# A nanobody against a Bacteroidia transcriptional repressor

The surface this nanobody comes to cover, on a transcriptional repressor from a Bacteroidia bacterium, is largely helical, with adjoining loops and a little strand. All structures and binding effects here are computed, and none has been tested in the laboratory.

Target sequence: MDVHKHILRDKISTGGLKVTPQRVAILETLVQMKNHPTADNIYSKLQKQQPNISLGTVYKTLETLATHGIINKVNTDTGLLRYDAITENHHHLICIDKQDISDYFDQDLDRLLTEYFTHHPIPGFTIKHLKLHIIGSFTRNHKH

Starting nanobody: EVQLVESGGGLVQAGGSLRLSCVASGITIKYLLLAWYRQPPGNERDWVATILEEFVLYADSVKGRFTVSRDNAKNTLYLQMNSLEPEDTATYYCWDFRNNIWGQGTLVTVSS

Computed backbone of the complex, before any changes:
């Protein structure tokens, strides 16, 4: 049963975009990938099933999906743009040793940040999201 | 190694409630497309529900009675089953779309 495509179509439609096979295929590819892939990574995987797709089309589609909040972009100091299928607010661990990005979920941290700005509002500024880049390295006993 | 383990099945009277758990290891469930399926005795696996972030879809036969949720801190997917009917008797499985991995299943028996 092909139920996963149904939920992907709902995600695209909720974001205000016309549902097309191309948008579904690119979103499906991103959801299936384990890391925060670049557009090239997504293109390489998708090209096996759709050999006529161009990298330019992949880039354009990813930008459109991100602009409509269907996926997120993750910028790093390396200059390569990465993509994240998760749109729920969360943080990232940025490992300086390997230039890897990991998701970090911490409800206590989120509550602390919200409480802080409730009591210390930034004059004339409305906060929509708080996203931390937590930069560091894993301990040397961490194995792959 | 990705592994899914279901638990919480058992014998329950019609009209009763039961909560199933699916604990994941080797993956973080927060952003995964995960699903519940069930296999009634002598039948094929039937789709029950699918979750991706805030989006949830339910089979018509369980809509309004079953609720899917997850606890990201415990890396666990839940299926809350209310108003159970004998037709809900089945082995329930969780499924991970990315890795195409199934759990071993947990048996739910609903008696009249």
């Amino acid at each position: 049963m092909d139920v996963h495509k149904h939920i992907l179509r709902d995600k695209i439609s909720t974001g205000g975009l016309k549902v097309t096979p191309q948008r579904v295929a690119i979103l499906e590819t991103l959801v299936q990938m384990k890391n925060h892939p670049t557009a090239d990574n997504i293109y390489s995987k998708l090209q096996k099933q759709q050999p006529n797709i161009s990298l330019g089309t992949v880039y354009k589609t990813l930008e459109t999906l991100a602009t409509h909040g269907i996926i997120n972009k993750v910028n790093t100091d390396t200059g390569l743009l990465r993509y994240d299928a998760i749109t729920e607010n969360h943080h990232h661990l940025i490992c300086i040793d390997k230039q890897d990005i990991s998701d970090y979920f911490d409800q206590d941290l989120d509550r602390l940040l919200t409480e802080y700005f409730t009591h210390h509002p930034i004059p004339g500024f409305t906060i929509k999201h708080l996203k931390l880049h937590i930069i560091g390295s894993f301990t040397r006993n961490h194995k792959h | 190694e990705v592994q899914l383990v279901e638990s919480g099945g058992g014998l329950v009277q019609a009209g009763g409630s039961l909560r199933l758990s699916c604990v994941a290891s080797g993956i973080t469930i927060k952003y995964l497309l995960l699903a519940w399926y069930r296999q009634p005795p002598g039948n094929e696996r039937d789709w029950v529900a699918t979750i991706l972030e805030e989006f949830v879809l339910y089979a018509d036969s369980v809509k309004g009675r079953f609720t899917v949720s997850r606890d990201n801190a415990k890396n666990t997917l839940y299926l809350q089953m209310n108003s159970l009917e004998p037709e809900d008797t089945a082995t329930y499985y969780c499924w991970d779309f990315r890795n195409n991995i199934w759990g071993q299943g947990t048996l739910v028996t609903v008696s009249s």

Numbering runs sequentially along each chain, without an antibody scheme. Each candidate makes substitutions in the parent sequence, the best nanobody so far.

## CDR2 and its neighboring loops

Q: The starting nanobody has no reliable modeled placement, so its contacts are unknown. Claim: L to W at position 57, in CDR2, makes a better binder. Agree or disagree?

A: Disagree; it is predicted to bind worse. The placement stays uncertain, so no contact explains the loss.

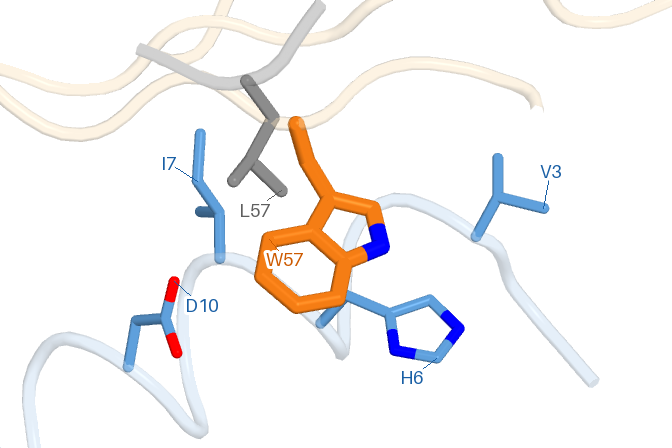
L to W at position 57, with the old side chain gray, the new one orange, and target V3, H6, I7 and D10 blue. These views use one predicted model apiece and draw its polar contacts as dashes; the text follows the consensus of the predictions, so the two can differ.

Q: Does E to H at position 53, removing a negative charge from CDR2, improve affinity?

A: No, predicted affinity drops. The acid may be useful, but there is no dependable pose to show why.

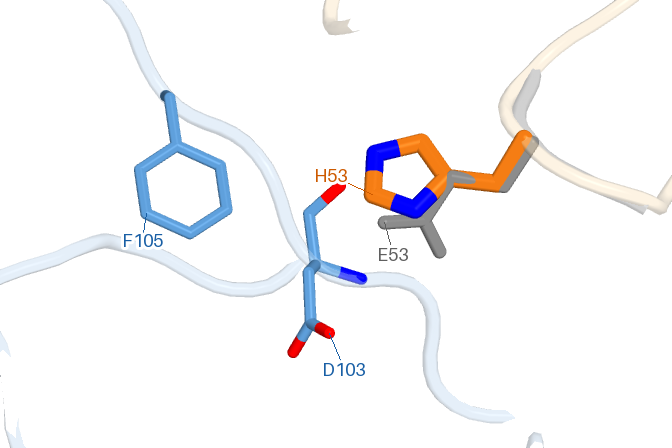
E to H at position 53, with the old binder laid onto the new pose near target D103 and F105.

Q: Does a candidate with L to Y at position 33 (CDR1) and R to Q at position 98 (CDR3) bind more tightly than the parent sequence?

A: No, less tightly in the model. The pose is unresolved, and neither substitution can be blamed alone.

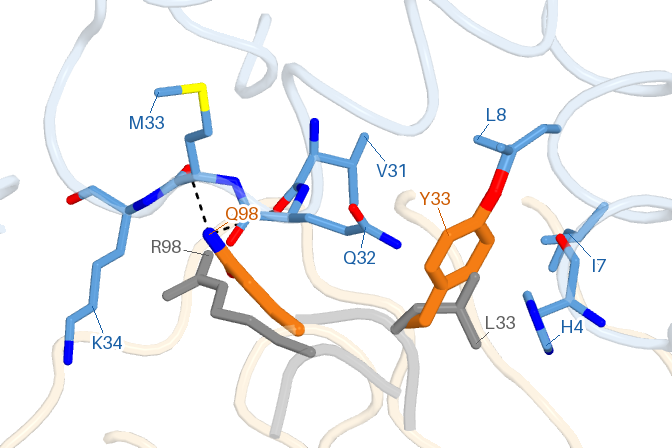
L to Y at position 33 and R to Q at position 98, with target H4, I7, L8 and V31 through K34.

Q: Would L to P at position 33, with F to Y at position 97 in CDR3, tighten or loosen the grip?

A: Loosen it, by prediction, again without a settled pose. Proline might strain the backbone, though the added hydroxyl could also be responsible.

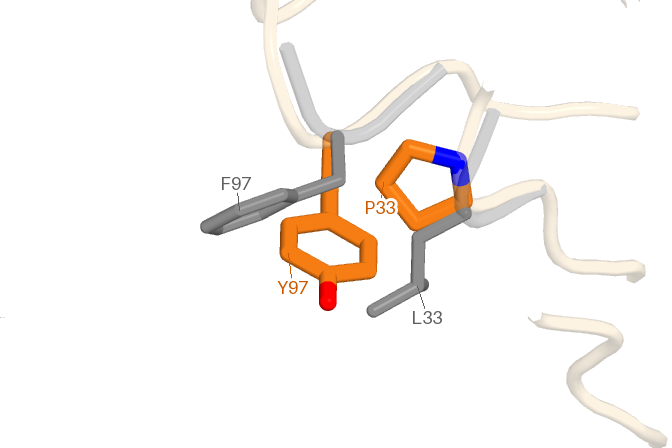
L to P at position 33 and F to Y at position 97, with the old binder laid onto the new pose.

Q: Is binding preserved, improved or reduced following F to G at position 55 in CDR2?

A: Predicted binding is reduced. Glycine gives up a nonpolar ring and adds flexibility, but the uncertain placement leaves the cause open.

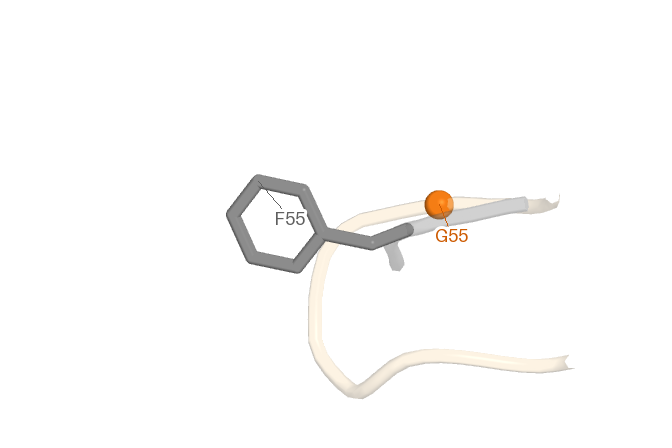
F to G at position 55, with the old binder laid onto the new pose.

Q: Claim: L to F at position 52 in CDR2, with R to Q at position 98, makes a better binder. Agree or disagree?

A: Agree, it is predicted to bind far better, and it becomes the parent sequence. A definite pose emerges: binder F52 rests against target I7, L8, K11 and V31, and binder Q98 also meets V31. The larger ring plausibly fills a mostly nonpolar patch, although this pairing cannot separate the two contributions.

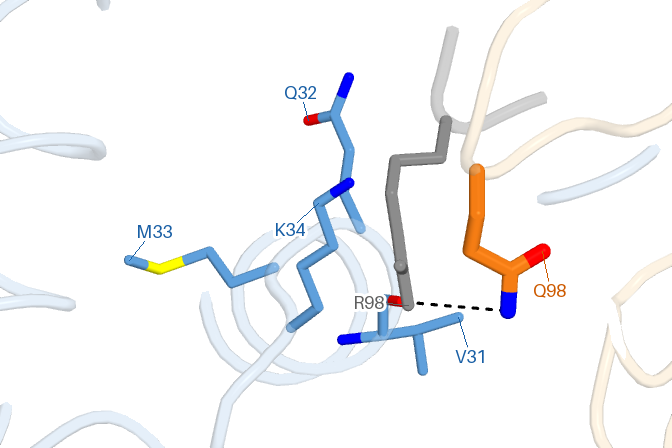
R to Q at position 98, with target V31, Q32, M33 and K34.

## CDR3 and the CDR1 edge

Q: Binder F97 lies against target H4, E28, V31 and Q32. Does F to S at position 97 improve affinity?

A: No, computed affinity drops sharply, and the pose becomes unreliable. Serine is probably too small to span these helical residues as the ring does.

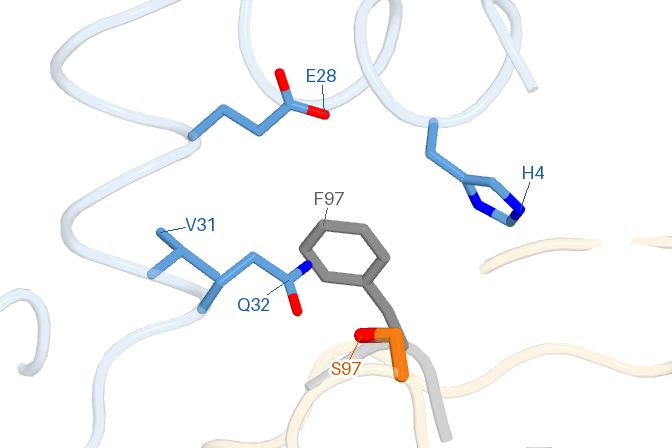
F to S at position 97, with target H4, E28, V31 and Q32.

Q: In CDR1, T28 has no consistent contact, while K30 forms a salt bridge with target E88. With T to N at position 28 and K to R at position 30, does the nanobody bind more tightly?

A: Yes, more tightly in the model, and both substitutions are kept. Binder R30 retains the salt bridge and adds contact with target F105, which binder N28 just grazes. Binder F52 also reaches target I86. Arginine's flat, charged tip may suit an acid beside an aromatic ring, but its effect is not isolated.

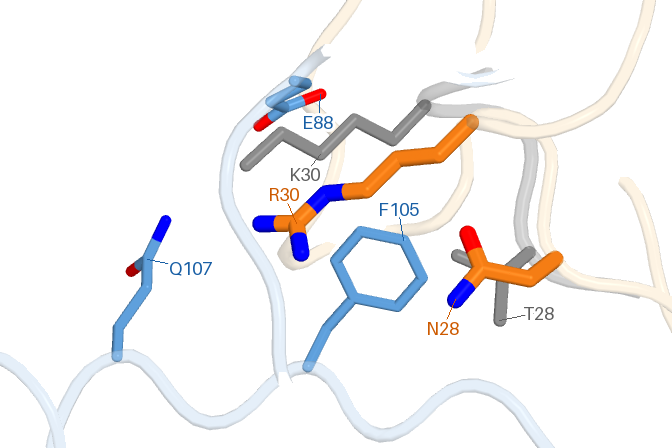
T to N at position 28 and K to R at position 30, with target E88, F105 and Q107.

Q: Y31 in CDR1 touches target I86, and T50 in CDR2 touches target I7. Would Y to F at position 31 and T to W at position 50 tighten or loosen the grip?

A: Neither, likely; predicted binding is about equal, so the parent sequence stays. Binder F31 keeps target I86 and adds H90, D103, Y104 and F105, while binder W50 meets target V3 and H4. However, binder L33 loses target H4, I7 and L8, so gains and losses may cancel.

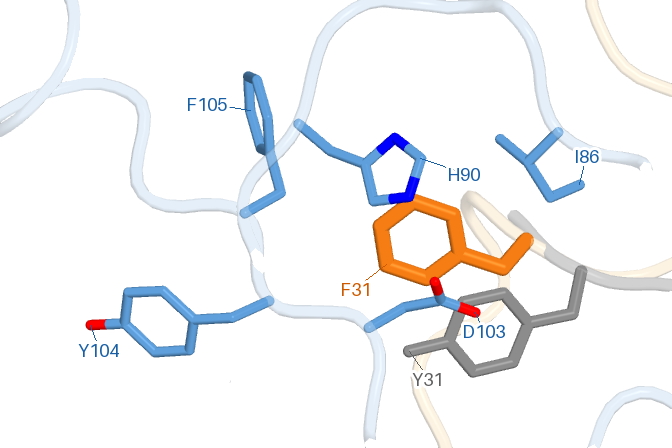
Y to F at position 31, with target I86, H90, D103, Y104 and F105.

## Around the helical face

Q: Binder Y31 touches target I86, and binder F52 covers target I7, L8, V31 and I86. Is binding preserved, improved or reduced following Y to N at position 31 and F to L at position 52?

A: Greatly reduced, the model predicts. Binder N31 still meets target I86, but binder L52 holds only target I7, and binder L33 loses target L8. Thinner nonpolar packing is a likely cause, though asparagine may contribute.

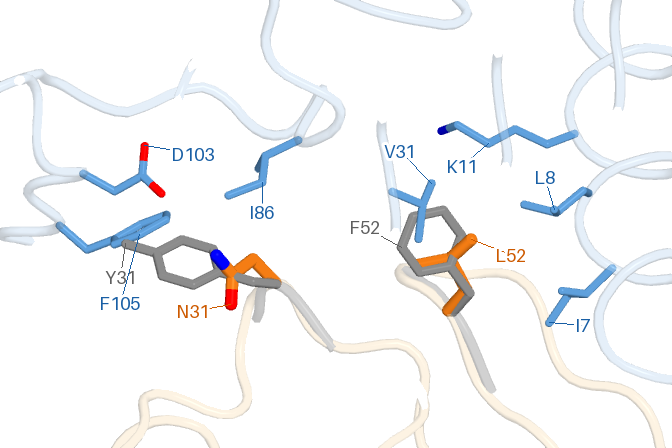
Y to N at position 31 and F to L at position 52, with target I7, L8, K11, V31, I86, D103 and F105.

Q: Binder L33 sits against target H4, I7 and L8, and binder F97 against target H4 and E28. Claim: L to Y at position 33 with F to K at position 97 makes a better binder. Agree or disagree?

A: Disagree; it is expected to bind far worse, and its placement becomes uncertain. Tyrosine may crowd the helix, lysine may replace the ring poorly, or both.

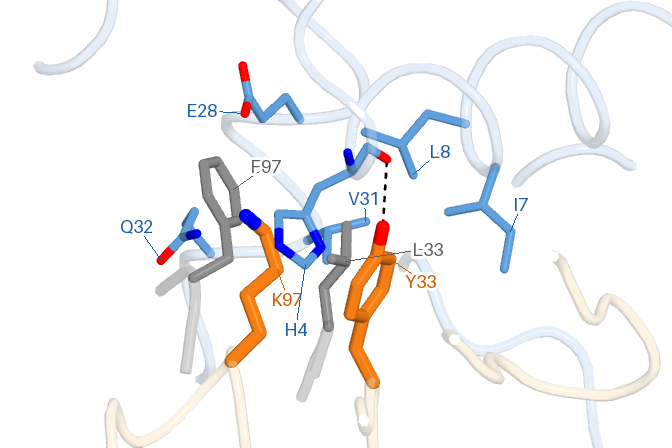
L to Y at position 33 and F to K at position 97, with target H4, I7, L8, E28, V31 and Q32.

Q: Binder F52 spans target I7, L8, V31 and I86. Does F to I at position 52 improve affinity?

A: No, predicted affinity falls steeply, and no trustworthy pose remains. This lone substitution suggests that being nonpolar is insufficient here: the patch seems to need the ring's reach and shape.

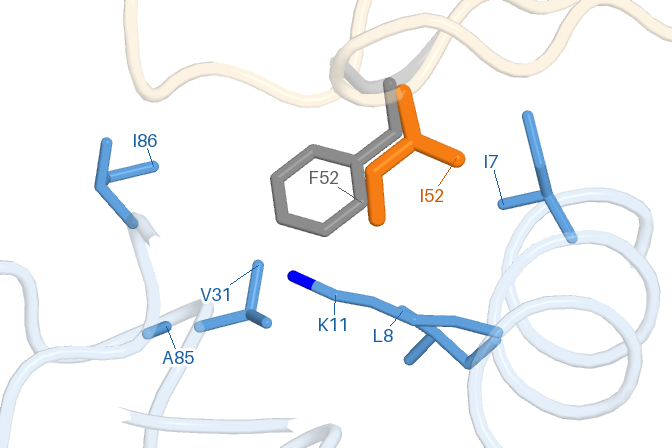
F to I at position 52, with the variant laid onto the earlier pose beside target I7, L8, K11, V31, A85 and I86.

## The flanks of the interface

Q: Binder Y31 leans on target I86. With Y to L at position 31, does the candidate bind more tightly than the parent sequence?

A: Yes, far more tightly by prediction, and the substitution is carried forward. Binder L31 lies against target D103 and F105 instead. A compact nonpolar side chain may fit this edge better than tyrosine. The earlier phenylalanine and asparagine came with other substitutions, so neither offers a clean comparison.

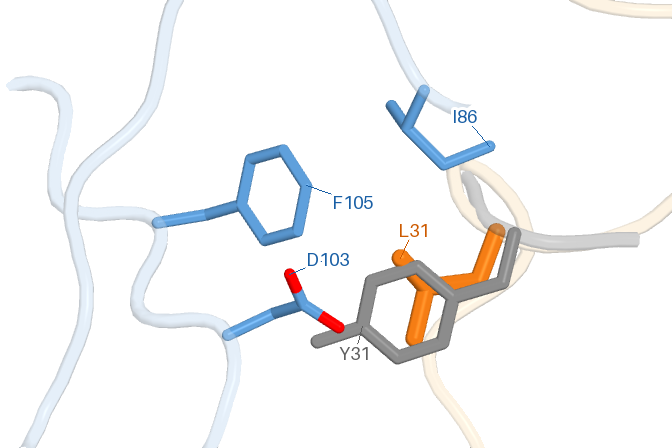
Y to L at position 31, with target I86, D103 and F105.

Q: Binder F97 now contacts target H4, V31 and Q32. Would F to R at position 97 tighten or loosen the grip?

A: Loosen it, in the model. Binder R97 keeps target H4 and forms salt bridges with D2 and E28, while binder Y37 and T50 gain hydrogen bonds to target H4. Yet position 97 leaves target V31 and Q32, binder L33 loses target L8, and binder T50 loses target I7. The new polar bonds apparently fail to repay the lost packing.

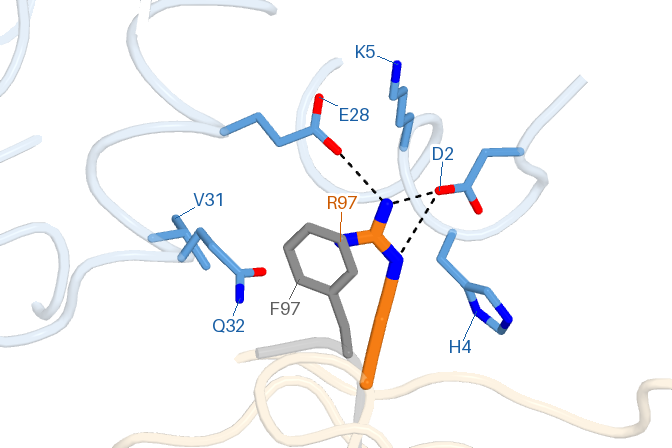
F to R at position 97, with target D2, H4, K5, E28, V31 and Q32.

Q: Binder F55 lies along target I7, D10, K11 and T14, and binder F97 meets target H4, V31 and Q32. Is binding preserved, improved or reduced following F to I at position 55 and F to P at position 97?

A: Modeled binding is reduced. Binder I55 no longer reaches target T14, and binder P97 touches only target V3 and H4. Among other shifts, binder L31 trades target D103 for K34, which binder Q98 loses. The smaller side chains probably cover the helices less well, though their effects cannot be separated.

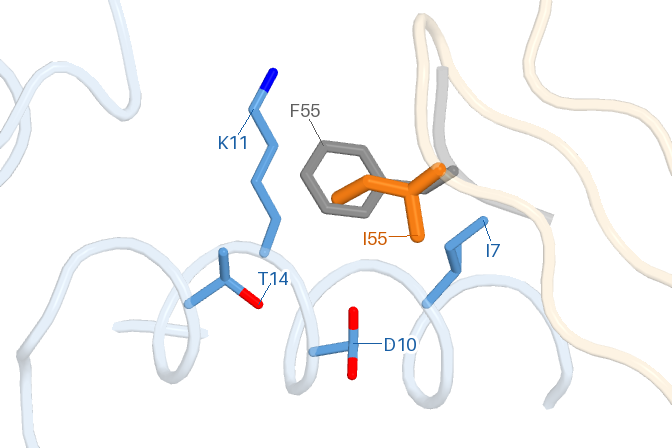
F to I at position 55, with target I7, D10, K11 and T14.

## The whole interface

Best design: EVQLVESGGGLVQAGGSLRLSCVASGINIRLLLLAWYRQPPGNERDWVATIFEEFVLYADSVKGRFTVSRDNAKNTLYLQMNSLEPEDTATYYCWDFQNNIWGQGTLVTVSS

It carries T to N at position 28, K to R at position 30, Y to L at position 31, L to F at position 52 and R to Q at position 98. Its interface is confidently modeled, and it is predicted to bind far better than the start.

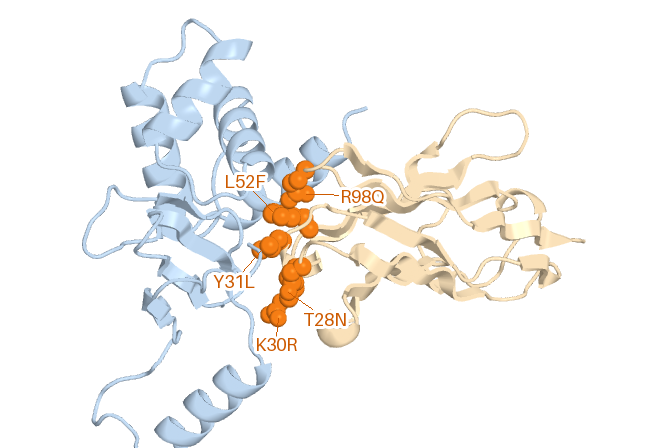
The final complex, with the target pale blue, the binder pale orange and the substituted side chains as orange spheres.

The predictions favor aromatic packing on the target's helices: binder F52 on the patch around target I7, L8 and V31, binder F97 across target H4, V31 and Q32, and binder F55 along target I7 to T14. Leucines at binder positions 33 and 57 accompany these rings.

At the edges, they favor a compact nonpolar residue at binder position 31, beside target F105. The best model also pairs charges, binder R30 with target E88 and binder E53 with target K11, and E53 forms hydrogen bonds to the target loop at T87 and E88. Neutral Q98 of the binder rests on target V31, Q32 and K34.

The predictions disfavor shrinking the rings at positions 52, 55 and 97, placing tryptophan at 57 or histidine at 53, and trading the packing at 97 for salt bridges.